# Designing a nanobody against a DUF3127 domain-containing protein

The target is a DUF3127 domain-containing protein from the PVC group.

Target sequence: MAAIYEYTGVVEKVLQLQTFASGFTKRDVVMTDDVGAESKWPNHIAFTFKKDAASMLDTVREGQRAKIRFAIDGREWTNPQGQVKYFTDLTGLKIEVLNADGSSTEPVPAPAEPDFPEDAGAIDDMPF

Starting nanobody, numbered sequentially along the chain: EVQLVESGGGLVQAGGSLRLSCVASGIIISKNTLAWYRQPPGNERDWVATIVRTYTIYADSVKGRFTVSRDNAKNTLYLQMNSLEPEDTATYYCWDNDNNIWGQGTLVTVSS

The two are predicted to dock like this:
Amino acid sequence: MAAIYEYTGVVEKVLQLQTFASGFTKRDVVMTDDVGAESKWPNHIAFTFKKDAASMLDTVREGQRAKIRFAIDGREWTNPQGQVKYFTDLTGLKIEVLNADGSSTEPVPAPAEPDFPEDAGAIDDMPF
Amino acid sequence: EVQLVESGGGLVQAGGSLRLSCVASGIIISKNTLAWYRQPPGNERDWVATIVRTYTIYADSVKGRFTVSRDNAKNTLYLQMNSLEPEDTATYYCWDNDNNIWGQGTLVTVSS
């Protein structure tokens, strides 16, 4: 049972889904602090959503204010020269879009277009 | 009725400037998280900038050229666009994160 942590910020980047030969999938999201550019060194923190959790990022869009619940994972690897390296991963468990007071808002898929014209036609039409 | 209405788009030469406005009605946006997005012709909608309270965060492609601000007395979000390039040509949308409401967009065309 791993400890669960929370991070709040703005979604800076949603990276492409990676699929490995084994069928393992992952997708990274990069978060930055929601207290802005006042910091000389703003955070750019990658969280990795693995396997089934990667689909949670399908409804997340860059520029949204969000909260991530995550676990901290660590692993070691010994390179061919016998040197031990340590890697820390931030494993995303849930992501929630937030409003200004920090309450959750219902996540909504970002439309590629505004609702009005493309609702008039999911087609390039405009039509009716 | 709640809506966001963008204005200030138009045709501008490369290197020029425009200021876009997004006026909210039916809601107060003074404390909301707000953003600008743009959709280039034939492409997906891209994030431009987000304002959280008084702090702004920009996509890399616009840092140093674009500035977001808000005027609470006018219930309005602004996008000042400087040093415009042809690749800035797009329909620009404002978005209220807290209410999940989009504007209808304003077209910006940057000629070379």

All structures and binding effects described here are computer predictions, not laboratory measurements.

## Position 55 in CDR2

Would Y to E at position 55 make the nanobody bind less well than the starting design? Yes, it is predicted to bind less well. The tyrosine rests against the target's V35 and G36, whereas the glutamate variant finds no reliable binding pose. Losing the ring and adding a negative charge near the target's acidic D34 and E38 could both contribute. The starting design remains the current lead.

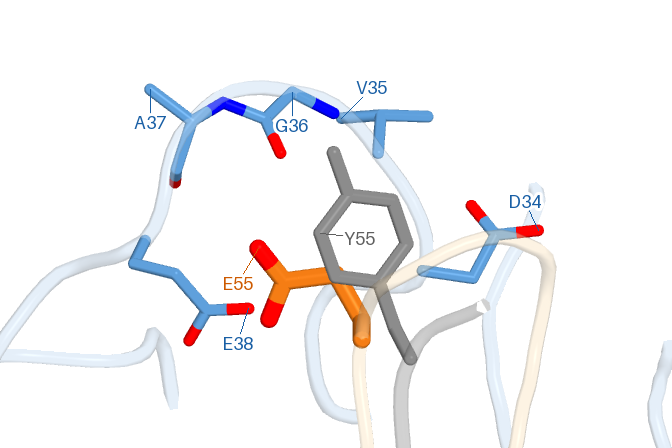
Y to E at position 55 near target residues D34 to E38, with the old side chain gray, the new one orange and the target's residues blue. Only one of the repeated predictions is pictured each time, with dashes for its possible hydrogen bonds; only those that persist from model to model count as bonds in the text.

Does binding get worse or better with Y to W at position 55? Better, the prediction says. The tryptophan leaves the target's V35 and G36 and lies across V10, T32, D33 and D34. Its larger ring system probably covers more surface, enough to outweigh contacts lost between binder V52 and target D34, and between binder N100 and target V108. This design becomes the current lead.

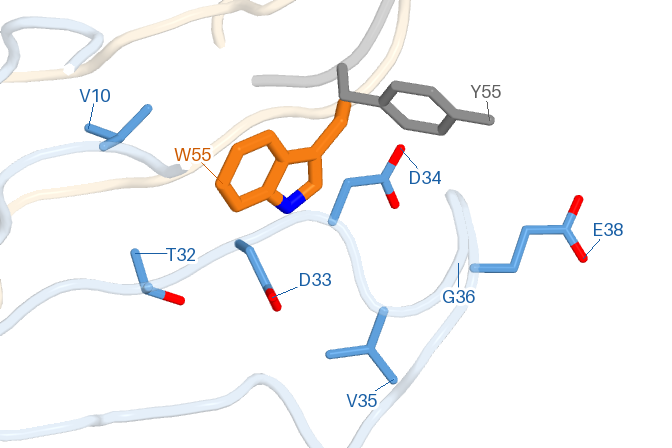
Y to W at position 55, with target residues V10, T32 to G36 and E38.

## The CDR3 loop

How would W to T at position 95, together with D to M at position 98, change the interaction? The pair is predicted to strengthen it. The binder's W95 touches the target's R61 and Q64, but threonine makes no lasting contact. The binder's D98 touches target N99 and A100 and hydrogen-bonds to the A100 backbone, while methionine instead meets target V97, a natural partner for a hydrophobic side chain.

The whole pose also shifts. The binder's Y37 and W102 stop packing against target R61, its W47 reaches target V10, and its N97 gains packing and a backbone hydrogen bond with target Q64. Neither substitution is tested alone, so the gain belongs to the pair. Both join W55 in the current lead.

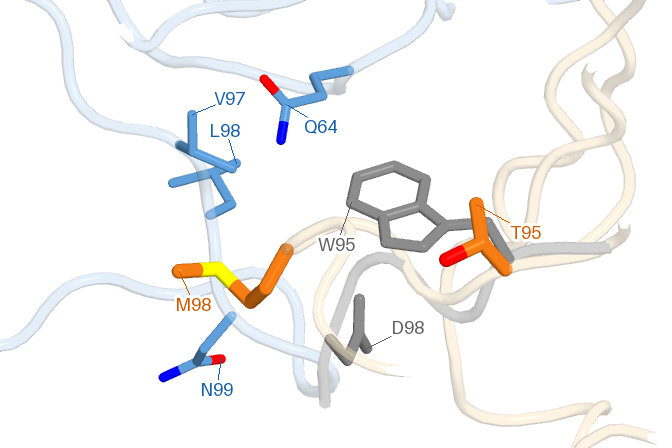
W to T at position 95 and D to M at position 98, with the old binder laid onto the new pose beside target Q64, V97, L98 and N99.

## Positions 55, 57 and 99

Would I to Q at position 57 bind less well than the current lead? Yes, it is expected to bind far less well. This CDR2 isoleucine sits against the target's V10, T32 and D34, and with glutamine the model cannot place the binder confidently. A flexible, polar amide is probably a poor replacement for a compact hydrocarbon group next to V10. The isoleucine stays.

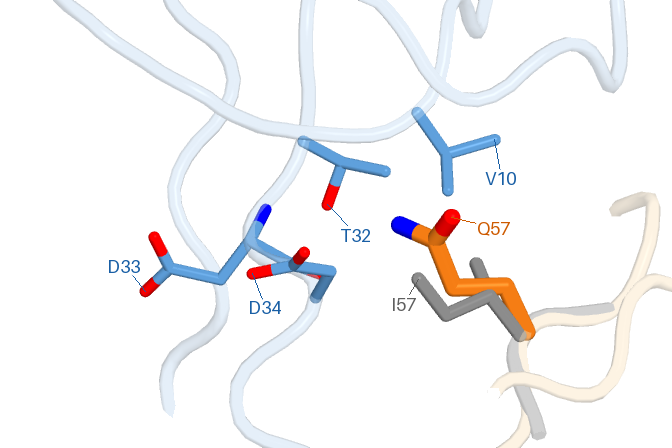
I to Q at position 57, overlaid on the earlier pose with target V10, T32, D33 and D34.

Is binding worse or better with W to Y at position 55 plus N to Y at position 99? Much worse, according to the model. In the lead's shifted pose, W55 touches target V35, A37 and E38, and the binder's N99, in CDR3, touches target Q64. The variant has no dependable pose. Returning to tyrosine undoes an earlier gain, and a ring at 99 may crowd Q64, but the two effects cannot be separated. Neither substitution is kept.

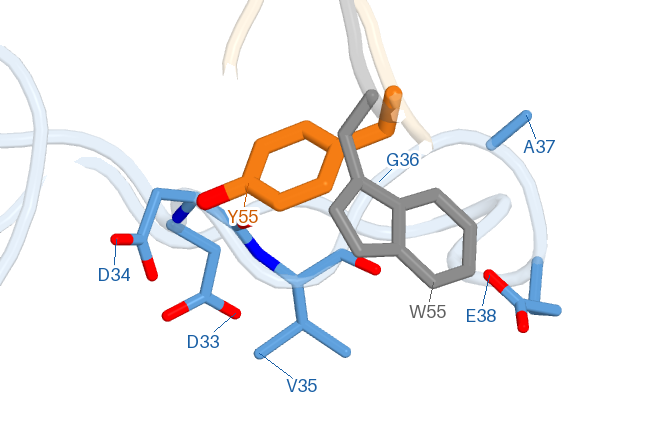
W to Y at position 55, overlaid on the earlier pose with target residues D33 to E38.

What would W to R at position 55 and I to Y at position 57 do to the interaction? They are predicted to weaken it greatly. Arginine might seem suited to the target's E38, which W55 touches along with V35 and A37, yet no convincing complex emerges. The design gives up the broad tryptophan face and also puts a larger ring where I57 meets target V10, T32 and D34. Either could be responsible, and the lead is unchanged.

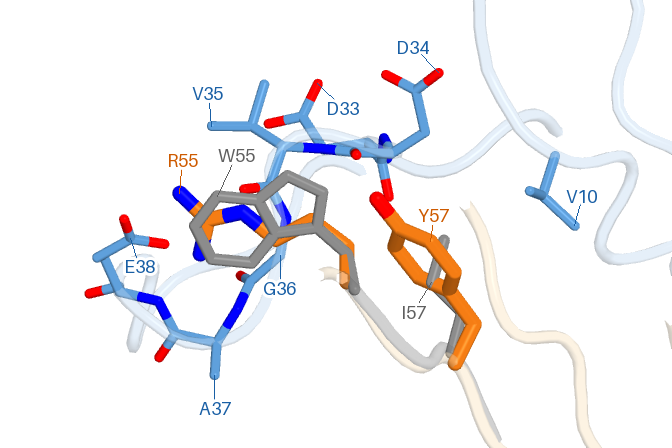
W to R at position 55 and I to Y at position 57, overlaid on the earlier pose with target V10 and D33 to E38.

Would I to Y at position 57 with N to Y at position 99 bind less well than the current lead? Yes, far less well in the prediction. W55 is intact this time, but the binder still finds no reliable placement. Tyrosines may be too bulky where I57 meets target V10, T32 and D34, where binder N99 meets target Q64, or at both sites. Both are dropped.

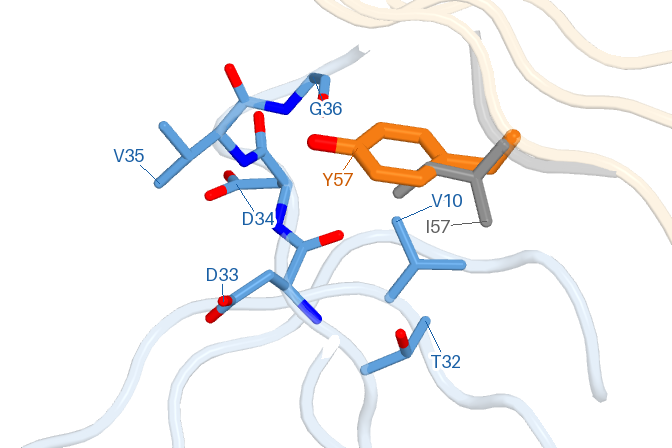
I to Y at position 57, overlaid on the earlier pose with target V10 and T32 to G36.

## Around the target's R65 and G63

Does binding suffer or improve with V to I at position 52 and R to H at position 53? It most likely suffers badly, by the model's estimate. In CDR2, V52 lies against the target's R65, and R53 holds its positive charge close to that same arginine. Histidine should ease the repulsion, but the variant has no trustworthy pose. The extra carbon at 52 or the ring at 53 may fit poorly, and the lead keeps its residues.

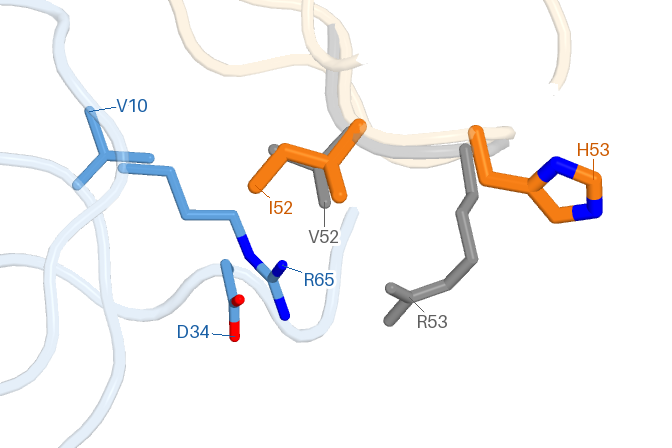
V to I at position 52 and R to H at position 53, overlaid on the earlier pose with target V10, D34 and R65.

How would N to L at position 32 and V to I at position 52 change the interaction? They would weaken it sharply, the model predicts. The binder's N32, in CDR1, touches target A100, and V52 touches target R65. Neither contact can be confirmed in the variant, whose placement is uncertain. Isoleucine at 52 is shared with the previous design, which suggests limited room there without proving it. Neither is carried forward.

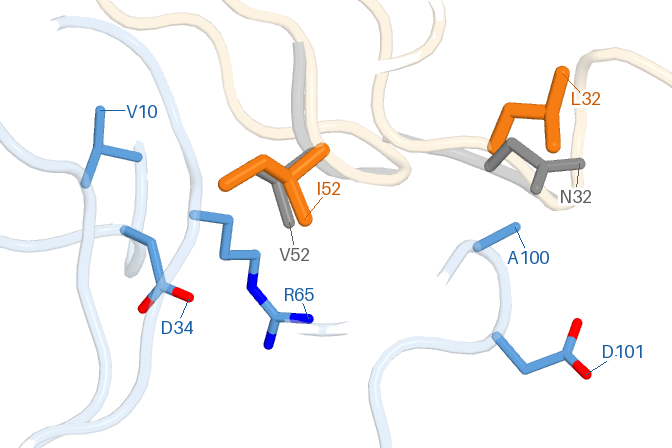
N to L at position 32 and V to I at position 52, overlaid on the earlier pose with target V10, D34, R65, A100 and D101.

Would T to N at position 50 bind less well than the current lead? Yes, the predicted loss is large. This CDR2 threonine both touches the target's V10 and hydrogen-bonds to the backbone of its G63. Asparagine can form hydrogen bonds too, but it lacks the methyl group and holds its polar atoms farther out. That mismatch may explain why no firm pose appears. T50 stays.

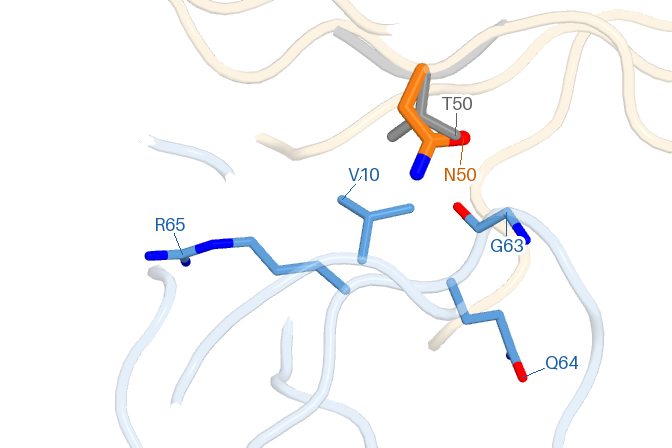
T to N at position 50, overlaid on the earlier pose with target V10, G63, Q64 and R65.

## Further along CDR2

Is binding worse or better with W to T at position 55? Far worse, as modelled. The tryptophan's contacts with target V35, A37 and E38 give way to an unsettled complex. Threonine is uncharged, so together with the glutamate result this suggests that losing the large aromatic surface is costly in itself. The lead keeps W55.

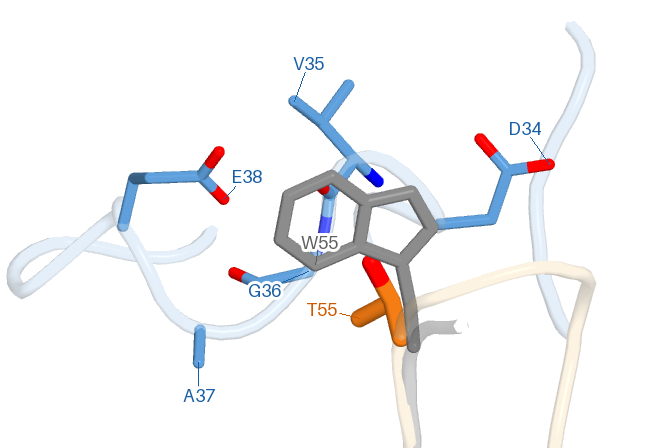
W to T at position 55, overlaid on the earlier pose with target residues D34 to E38.

How would I to Y at position 57 and N to F at position 99 affect the interaction? They are expected to weaken it severely. Phenylalanine lacks the hydroxyl of the tyrosine tried at 99, but again no reliable pose replaces the contacts of I57 with target V10, T32 and D34 and of binder N99 with target Q64. Every design containing Y57 so far fares badly, though always alongside another substitution. The lead stands.

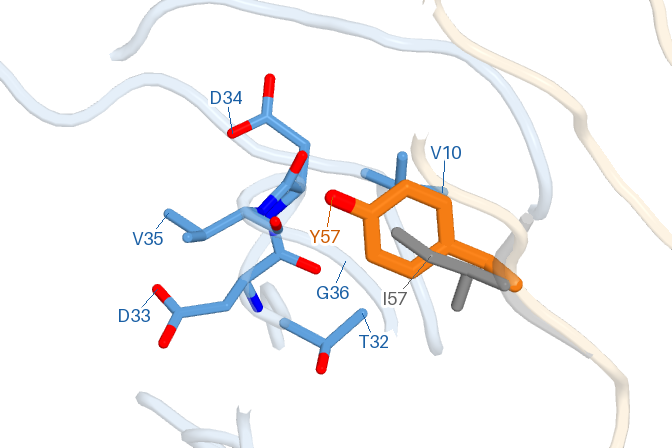
I to Y at position 57, overlaid on the earlier pose with target V10 and T32 to G36.

Would R to G at position 53 bind less well than the current lead? No, it is predicted to bind better. The arginine sits near the target's equally positive R65, while glycine makes no persistent target contact. Elsewhere, binder D60 gains a salt bridge to target K13, W55 gains target T32 and loses A37, and W47 loses target V10.

Relief of charge repulsion is a plausible cause. Glycine's small size or flexibility may also matter, since histidine here does poorly when paired with I52. G53 is carried into the current lead.

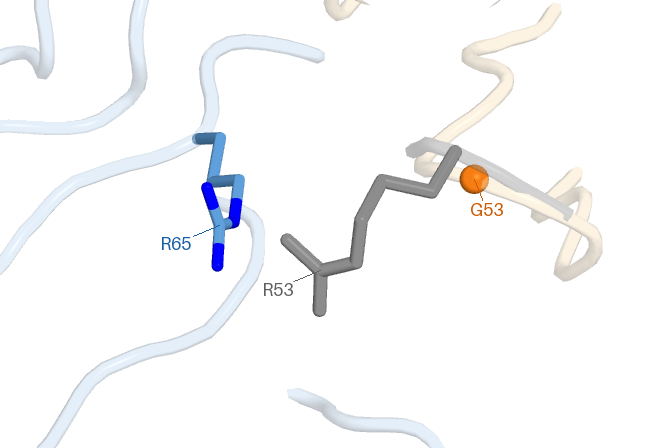
R to G at position 53, with the target's R65.

## CDR1 and its neighbors

Does binding get worse or better with T to E at position 33? Much worse, the prediction indicates. The binder's T33 only grazes the target's R65. Glutamate could in principle pair with that arginine, but the variant yields no credible pose. So light a contact does not explain the loss, although a longer, charged side chain might disturb the loop. T33 is retained.

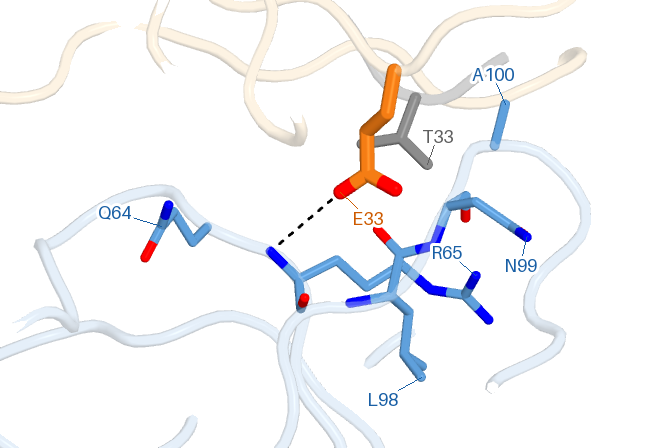
T to E at position 33, with target Q64, R65, L98, N99 and A100.

How would K to N at position 31 change the interaction? It is predicted to weaken it greatly. The binder's lysine just brushes target A100, yet with asparagine the model no longer settles on a complex. The contacts offer no clear reason, and the lead keeps K31.

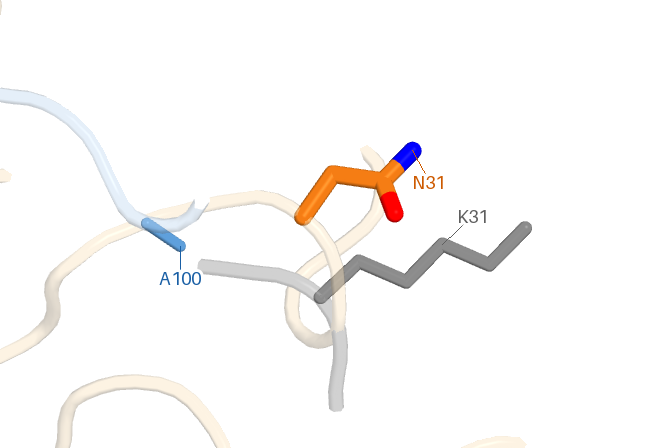
K to N at position 31, with the target's A100.

Would N to Y at position 32 with V to P at position 52 bind less well than the current lead? Yes, far less well by prediction. The binder's N32 now only skims target A100, while V52 still rests on target R65. The variant cannot be placed with confidence. Proline may distort the CDR2 backbone, or tyrosine may be too large for its site, and both are discarded.

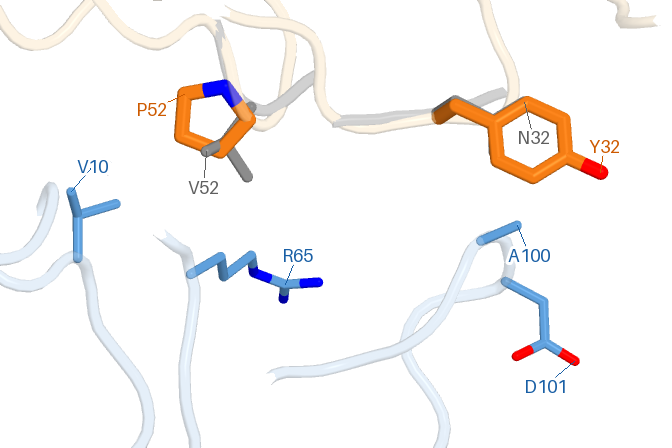
N to Y at position 32 and V to P at position 52, overlaid on the earlier pose with target V10, R65, A100 and D101.

Is binding worse or better with T to W at position 33 and W to H at position 55? Far worse, the model suggests, with no dependable pose. In the lead, W55 covers the target's V10, T32, D33 and D34, a patch that the smaller, more polar histidine probably cannot span. Tryptophan at binder position 33 also adds bulk where threonine scarcely reaches target R65. The blame cannot be assigned to either alone, and the lead is unchanged.

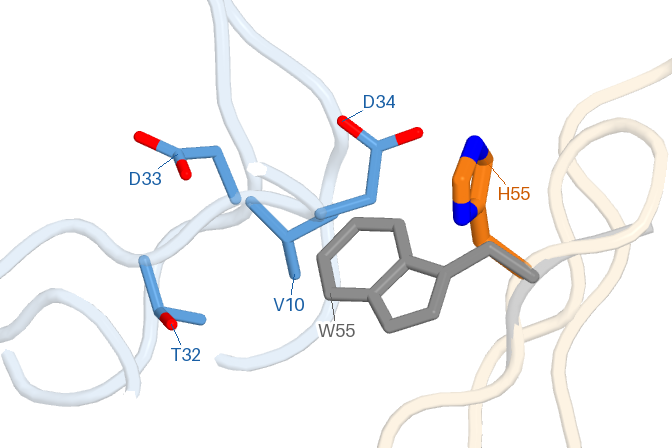
W to H at position 55, overlaid on the earlier pose with target V10, T32, D33 and D34.

## What the predictions favor

The best design carries R to G at position 53, Y to W at position 55, W to T at position 95 and D to M at position 98. It is predicted to bind far better than the starting nanobody, though its modelled interface is only moderately confident.

Final sequence: EVQLVESGGGLVQAGGSLRLSCVASGIIISKNTLAWYRQPPGNERDWVATIVGTWTIYADSVKGRFTVSRDNAKNTLYLQMNSLEPEDTATYYCTDNMNNIWGQGTLVTVSS

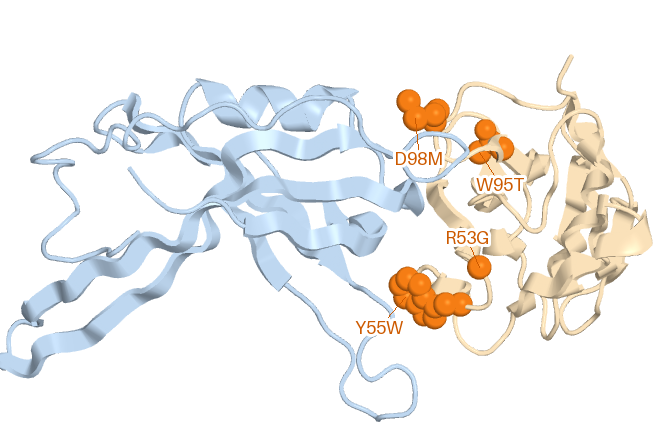
The whole final complex, with the target pale blue, the binder pale orange and the side chains that differ from the start as orange spheres.

On the target's V10 and T32 to D34 patch, the predictions favor a large aromatic tryptophan at binder position 55 beside a compact, hydrophobic isoleucine at 57. Near the target's R65, they favor valine at 52 and glycine in place of a positive side chain at 53.

Hydrogen bonds to the target's backbone carry much of the remaining interface. The binder's Y37 bonds to E62, its T50 to G63, and its N97 to R65 and L98, while W47 lies against target E62 and G63. In CDR3, a small T95 and a hydrophobic M98 are favored as a pair, with the methionine on target V97 and N99, and the binder's own N99 against target Q64. Binder D60 pairs with target K13, although it remains near the negative E12.

The predictions argue against glutamate or threonine at 55, glutamine at 57, asparagine at 50 or 31, and glutamate at 33. They also discourage tyrosine at 57, aromatic rings at 99 and replacements at 32 or 52, though that evidence comes only from paired substitutions.